Designing a Minibinder Against a Carboxypeptidase Regulatory-Like Domain-Containing Protein

The target was a carboxypeptidase regulatory-like domain-containing protein from Thermomonosporaceae.

Target sequence, possibly a single domain: MNEDELLVRLRAAFQALDPIPEDVLAAGRSAITWRRPDAALAELADDHNRPLPAGVRGVTTRLLTFAGTELSVEIEVTGTERSNRELTGRLVPACDAHVRVRHLTYAHDVLSTRTDKAGQFVLPRVPEGLVSLEFHLSDATSVVTSWVRL

Starting minibinder sequence: PSKEEMKEELLKILDKYIDEMPSASPKEKLIIIDKMVIKSEELVRIGAMSEKRLEKILEILEELREIAEKNN

A model of the two together, with the target as the first chain:
Amino acid sequence: MNEDELLVRLRAAFQALDPIPEDVLAAGRSAITWRRPDAALAELADDHNRPLPAGVRGVTTRLLTFAGTELSVEIEVTGTERSNRELTGRLVPACDAHVRVRHLTYAHDVLSTRTDKAGQFVLPRVPEGLVSLEFHLSDATSVVTSWVRL
Amino acid sequence: PSKEEMKEELLKILDKYIDEMPSASPKEKLIIIDKMVIKSEELVRIGAMSEKRLEKILEILEELREIAEKNN
């Protein structure tokens, strides 16, 4: 699809009328999995690379912080393969949560894990691209991160 | 400002960004696309747009980014 066609679709998607047939899908899917439009948002608050010591060459570690009202998510991103990333994360304060990756273009299953007793988690093979993490806490609350490019 | 006023302002900004895309250089297009992601997330945050619609918008923005990167 060329740029002009994409820009037409984009403008249509911002309008009040829904040019995408989501009404049927929303009714069906909201009963099963994606029913947390009111999930608390953790917005990207910091995104930087840890400096390497002088004279050292190699892969830098990227540090992300997502800040919500009651929960922060701290993530260390390292490359493991050319197109995959390892995410090592921690919830502050520590809490028990199921962690799910929402990936914009990767349609295949279940990039998920669970936090340990210290509120830490590892997602070893997350494809590059736009992602958001969703946390399902033991008290039935949910937190989602803003989208970030890995 | 009310939710509706904030929605209208965000949509006006996004419409301006869309208008700027055809005449922008490939490098400028990448910057504009990043700005549109931020404003689209703001629409969801204020409750003016669903997460499902955001996902569709992000898909379109990623296709636009791929075109701009190929032309850069």

All structures and outcomes here were computed predictions, and none was tested by experiment.

The first variant carried the binder swap Tyr17Phe, which kept predicted binding steady relative to the parent, meaning the best design so far. Neither ring made a lasting contact with the target from this position in helix 1. The pose nevertheless shifted: binder Met6 reached target Trp147, while binder Glu41 lost its hydrogen bond to that residue's backbone. The contacts did not explain why removing a hydroxyl moved the binder. The starting design remained the parent.

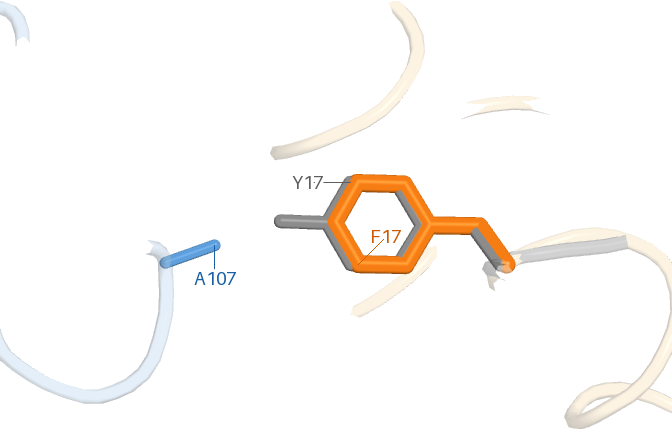
Tyr17Phe with the old binder laid onto the new pose, showing the old side chain in gray, the new one in orange and target Ala107 in blue. Only one of the repeated predictions is pictured each time, with dashes for its possible hydrogen bonds; the text counts only contacts that most of the models share.

For Glu41Thr with Glu51Gln, the predicted effect on binding was about nil. Binder Glu41, in helix 2, had lain against target Ser146 and Trp147, whereas threonine only grazed Ser146. In helix 3, glutamine gave up the salt bridge from binder Glu51 to target Arg102. Neither glutamate therefore seemed essential, and the swaps were not kept.

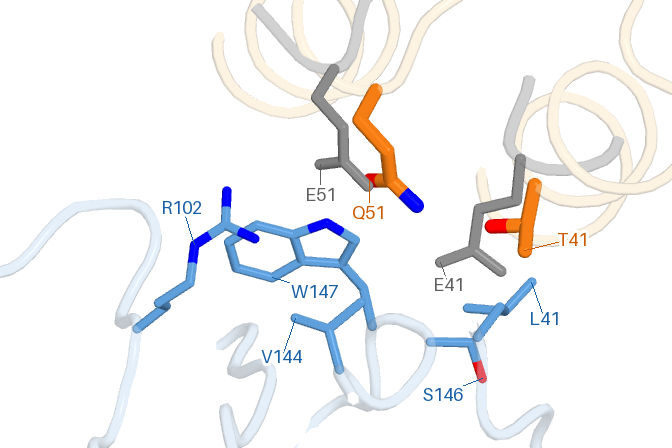
Glu41Thr and Glu51Gln with target Leu41, Arg102, Val144, Ser146 and Trp147.

Set against the parent, the variant with Glu51Phe and Glu59Lys was predicted to bind tighter. Binder Phe51 traded the salt bridge to target Arg102 for a nonpolar patch formed by target Ala39, Leu41 and Val144. Binder Lys59 leaned on target Leu104 as the glutamate had, and binder Leu54 gained a contact with target Trp147. Covering greasy surface plausibly paid more than the charge pair, although this variant alone could not divide the credit. It became the parent.

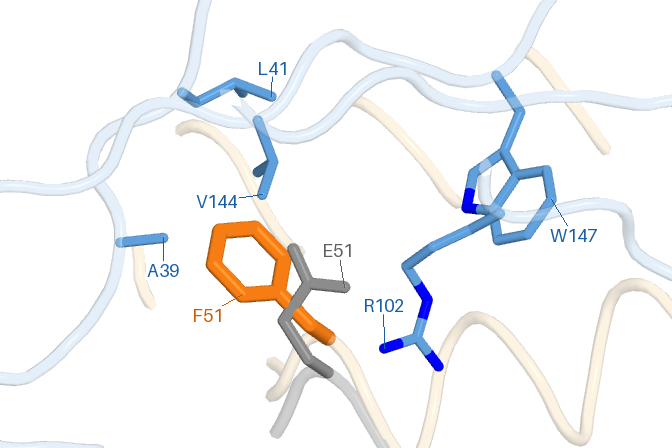
Glu51Phe with target Ala39, Leu41, Arg102, Val144 and Trp147.

With Leu58Trp, the modelled interaction was undermined. In helix 3, tryptophan met the same target residues as leucine, Leu104 and Trp147. Other contacts rearranged, however: some formed, while binder Glu41 lost target Ser146 and binder Phe51 lost target Ala39. The larger ring may have fitted only at its neighbors' expense. Leucine stayed.

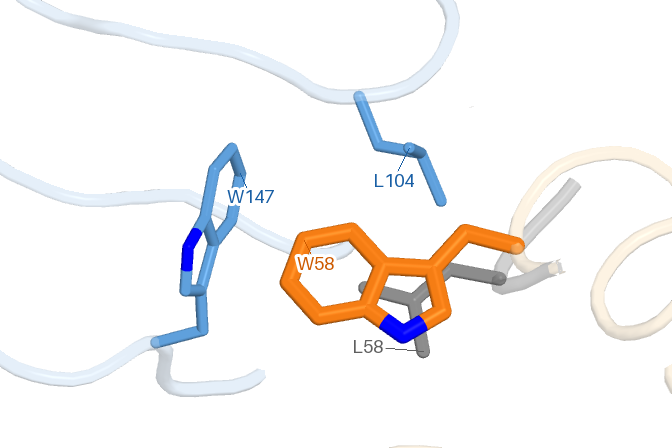
Leu58Trp with target Leu104 and Trp147.

The Leu58Ala variant was expected to associate with the target less readily than the parent. Alanine did not reach target Leu104 or Trp147, the pose moved, and binder Glu41 lost its hydrogen bond to the target backbone. Since a larger and a smaller side chain had both fared worse, the site appeared to suit something of leucine's size. The parent was retained.

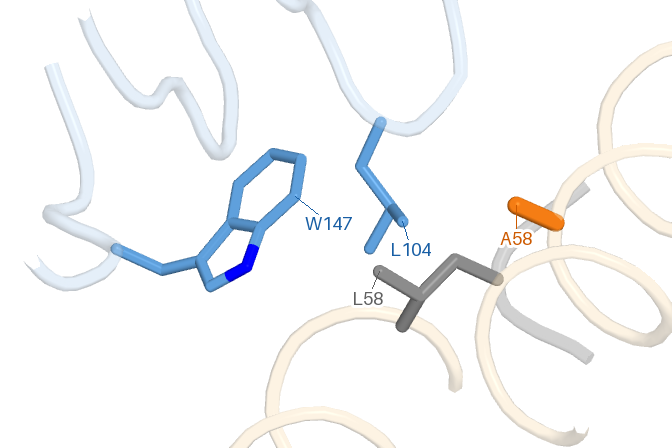
Leu58Ala with target Leu104 and Trp147.

The combination of Ile18Glu and Ile57Lys seemed to hurt predicted binding badly. Binder Ile18, in helix 1, had nestled among Leu7, Leu10, Arg11 and Phe14 of a target helix. Glutamate paired with Arg11 but abandoned both leucines. Binder Lys57 stayed against target Ala13 and Phe14 and added a hydrogen bond to the Ala13 backbone, while binder Leu11 and Leu43 lost target Phe14. The new polar bonds apparently could not repay the cost of putting charges into a hydrophobic cluster. Both swaps were dropped.

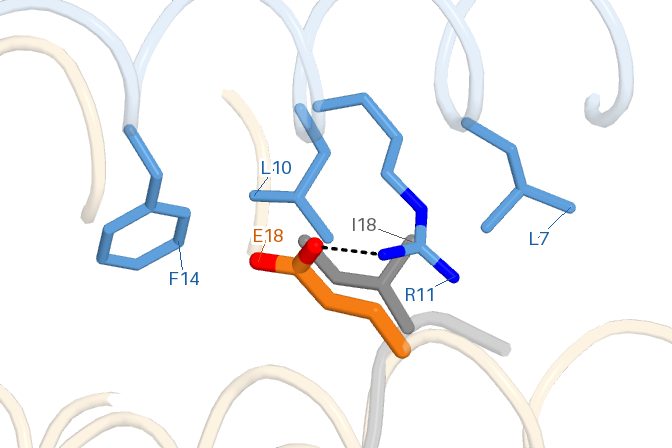
Ile18Glu with target Leu7, Leu10, Arg11 and Phe14.

Next, Glu55Lys with Lys59Glu lowered predicted binding. In the parent, binder Glu55 formed a salt bridge with target Arg102, and binder Lys59 rested on target Leu104. After the two charge reversals in helix 3, neither position held a stable contact and the binder shifted. Lysine near an arginine was plausibly repelled, but either swap could have contributed. The parent stood.

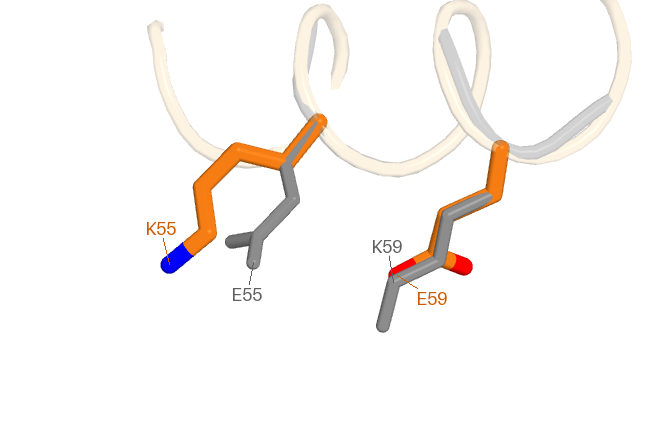
Glu55Lys and Lys59Glu with the old binder laid onto the new pose and no target residue near enough to draw.

For Leu14Lys with Leu54Trp, the computed effect on binding was strongly unfavorable. Binder Leu14 had touched target Phe14, and binder Leu54 had touched target Trp147. The variant could not be placed reliably, so there were no new contacts to read. A charge in the hydrophobic cluster and excess bulk beside the target tryptophan were both possible causes. Neither swap was carried forward.

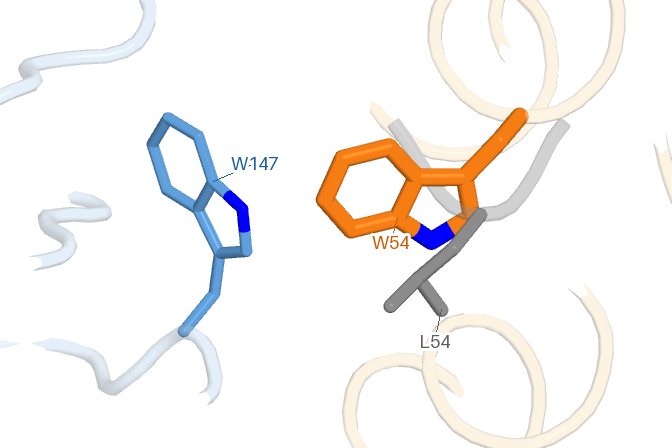
Leu54Trp with target Trp147.

Compared with the parent, the Phe51Glu variant was predicted to bind more weakly. This reversion restored the salt bridge to target Arg102 but surrendered target Ala39, Leu41 and Val144. Binder Glu55 also lost its own bridge to that arginine, and binder Leu54 left target Trp147. Because binder Lys59 was still present, the comparison isolated position 51 and supported a contribution from the phenylalanine itself, which was kept.

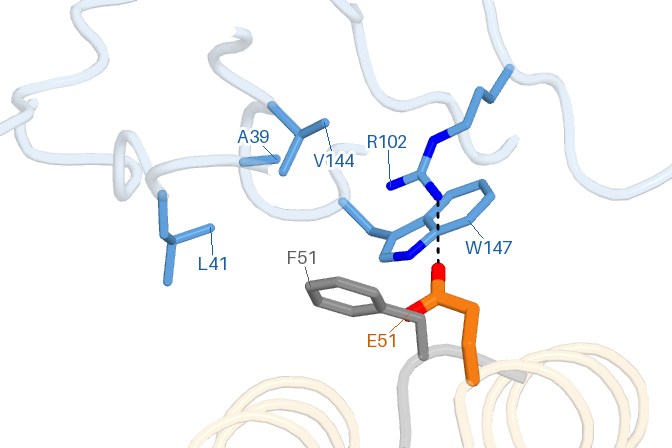
Phe51Glu with target Ala39, Leu41, Arg102, Val144 and Trp147.

Owing to Lys59Tyr, the modelled interaction was weakened. Lysine had lain against target Leu104, which tyrosine only brushed, and binder Leu54 again lost target Trp147. The flexible hydrocarbon stem of lysine perhaps followed this surface better than a rigid ring could. Lysine stayed.

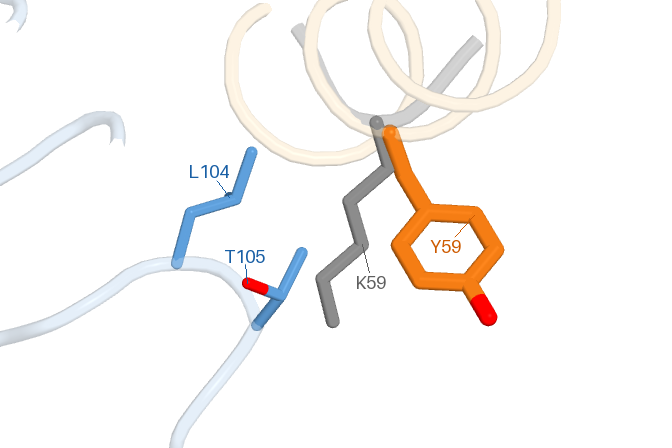
Lys59Tyr with target Leu104 and Thr105.

The variant carrying Ile57Gln and Leu61Glu was expected to associate far less readily than the parent. From helix 3, binder Ile57 had covered target Ala13 and Phe14, and binder Leu61 had covered target Leu10. No trustworthy pose emerged for the variant. Polar groups probably suited this greasy face poorly, since burying them strips away their water, but the two swaps were not separated. Both were discarded.

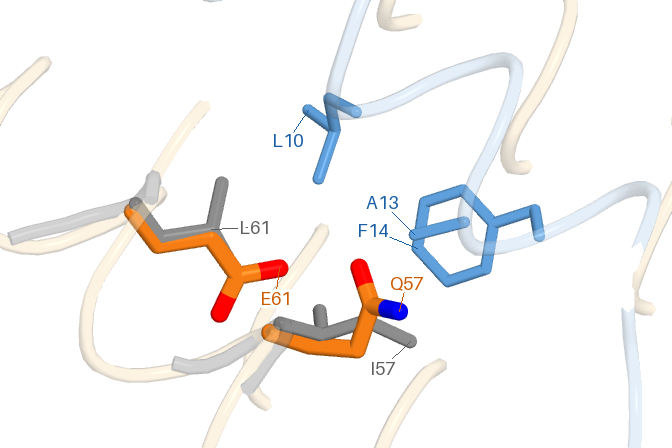
Ile57Gln and Leu61Glu laid onto the earlier design's pose, with target Leu10, Ala13 and Phe14.

Pairing Ala48Leu with Leu58Trp appeared to do great harm to predicted binding. The binder moved, and its Trp58 met target Trp34 in place of Leu104 and Trp147. Binder position 48, in a loop, made only glancing contacts, first with target Asp18 and then with target Ile20. Leu58Trp had already been unfavorable alone, and the larger loss suggested that the loop swap compounded it. The parent was unchanged.

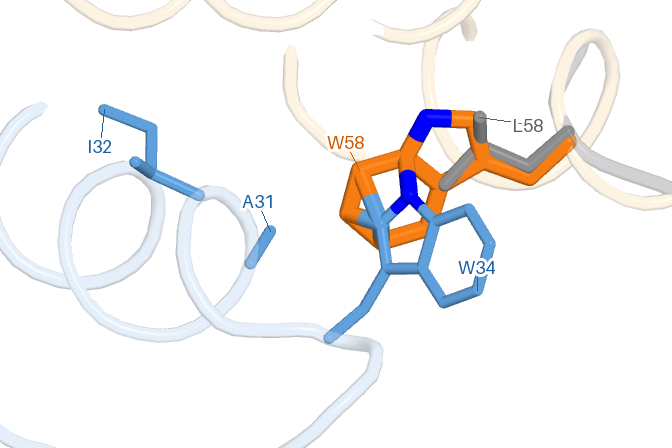
Leu58Trp with the old binder laid onto the new pose, beside target Ala31, Ile32 and Trp34.

Together, Ile18Met and Glu41Asp held predicted binding about level. Methionine reached the same target residues as isoleucine, Leu7, Leu10, Arg11 and Phe14, which suggested that nonpolar character mattered more here than exact shape. Aspartate only skimmed target Ser146 and Trp147, without the backbone hydrogen bond, and binder Arg53 lost its salt bridge to target Asp18. The variant was not adopted.

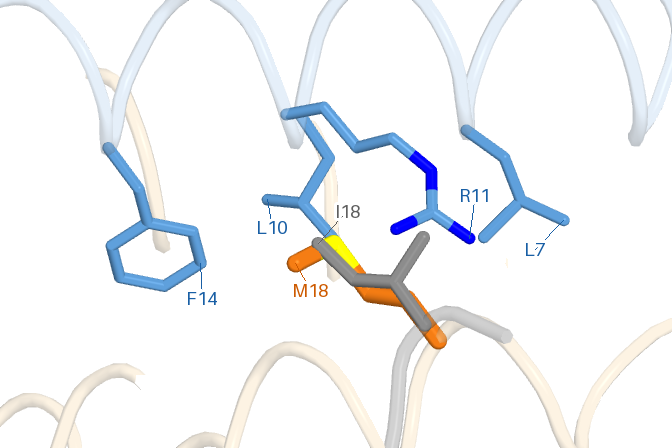
Ile18Met with target Leu7, Leu10, Arg11 and Phe14.

For Lys29His with Phe51Tyr, the predicted effect on binding was unfavorable. In helix 2, histidine replaced a salt bridge to target Glu3 with a hydrogen bond. Binder Tyr51 left the target's Ala39, Leu41 and Val144 patch and just reached target Arg36, while binder Leu54 lost target Trp147. The lost charge pair or a hydroxyl ill suited to the patch could each have been responsible. Neither swap was kept.

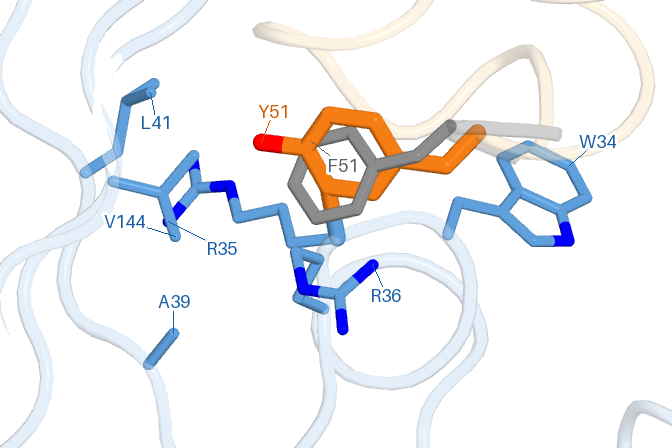
Phe51Tyr with target Trp34, Arg35, Arg36, Ala39, Leu41 and Val144.

Against the parent, the Met21Ser variant was predicted to bind far more weakly. Binder Met21, in helix 1, had rested against target Leu7, and with serine no dependable pose was found. That contact alone hardly explained so large a loss. The methionine may have sealed the edge of the hydrophobic cluster or supported the binder's own fold, and it was retained.

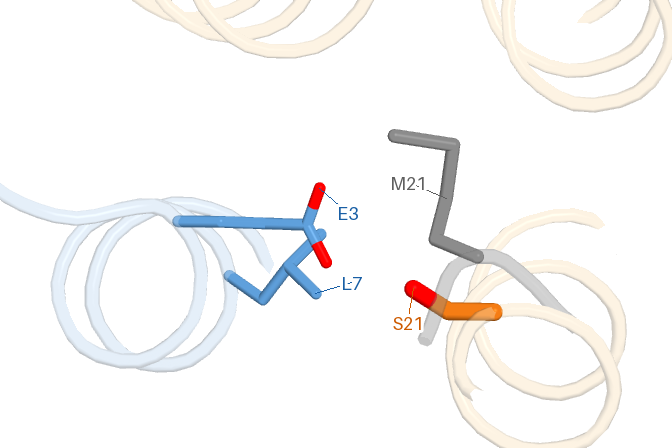
Met21Ser laid onto the earlier design's pose, with target Glu3 and Leu7.

With Arg53Gln and Glu63Gln, both in helix 3, the modelled interaction was reinforced. Binder position 53 exchanged a salt bridge to target Asp18 for contact with target Leu17, and binder Met49 joined the residues around target Phe14. Binder Gln63 lay against target Leu6 as the glutamate had. Neutral amides may have sat more comfortably than charges beside these leucines, though neither swap was tried alone. This variant became the parent.

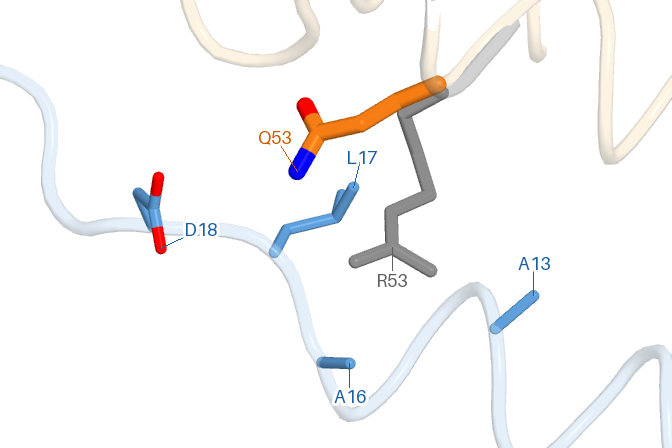
Arg53Gln with target Ala13, Ala16, Leu17 and Asp18.

The Glu41Asn variant was expected to associate more readily than its parent. Asparagine preserved the contacts with target Ser146 and Trp147, including the hydrogen bond to the Trp147 backbone. Along helix 2, binder Asp34 gained a salt bridge with target Arg149, and binder Val37 and Arg45 met target Leu130 and Leu41, respectively. Threonine and aspartate had also shortened this side chain, but had lost the hydrogen bond in double swaps that brought no gain. A short amide that kept the bond perhaps let the helix settle closer. The variant became the parent.

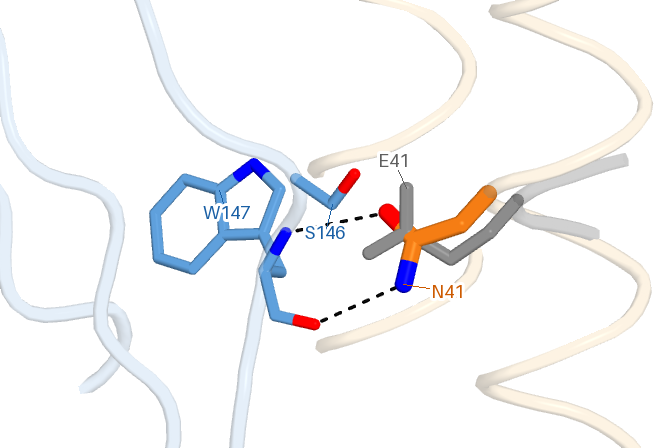
Glu41Asn with target Ser146 and Trp147.

The Asp15Arg swap seemed to make little difference to predicted binding. Binder Asp15, in helix 1, had formed a salt bridge with target Arg11, which the new arginine merely grazed. The reversal may have been tolerated because binder Asp19 also paired with that target residue, and because a long side chain can turn toward water. Aspartate stayed.

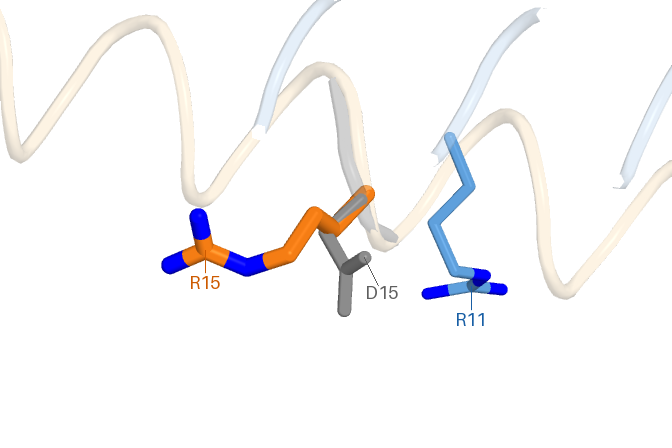
Asp15Arg with target Arg11.

The best design overall carried Glu41Asn, Glu51Phe, Arg53Gln, Glu59Lys and Glu63Gln. It was predicted to bind far better than the starting design, and its interface was modelled with confidence.

Final sequence: PSKEEMKEELLKILDKYIDEMPSASPKEKLIIIDKMVIKSNELVRIGAMSFKQLEKILKILEQLREIAEKNN

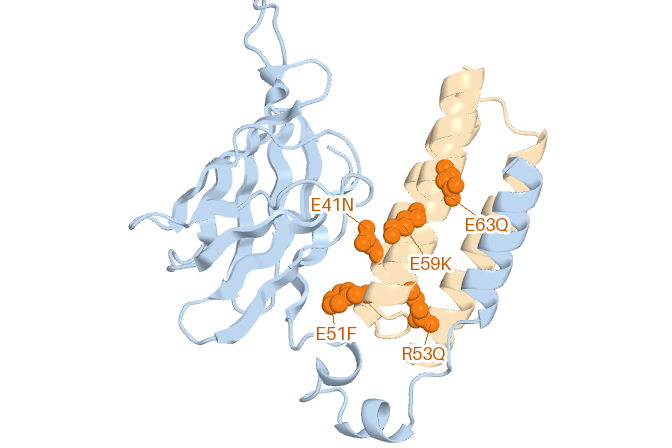
The whole final complex, with the target in pale blue, the binder in pale orange and the side chains that differ from the start as orange spheres.

Above all, the predictions favored a hydrophobic surface against the target helix bearing Leu7, Leu10, Ala13 and Phe14. Binder Leu14, Ile18, Met21, Ile57 and Leu61 supplied much of it, with methionine apparently tolerated at 18. Every variant that put a polar or charged residue at these positions fared far worse, although only position 21 was changed alone. Beside this surface, glutamines at binder positions 53 and 63 were favored as a pair.

Around the target's strands and loops, the predictions favored a close fit: binder Phe51 toward target Val144, binder Leu54 and Leu58 against target Trp147, binder Lys59 along target Leu104, and binder Asn41 bonded to the backbone of target Trp147. They argued against alanine or tryptophan at binder position 58, glutamate at 51, tyrosine at 59, and reversing the charges at 55 and 59 together. Several salt bridges were given up without a predicted penalty, so the trade to avoid was sacrificing well-fitted nonpolar contact to gain a charge pair.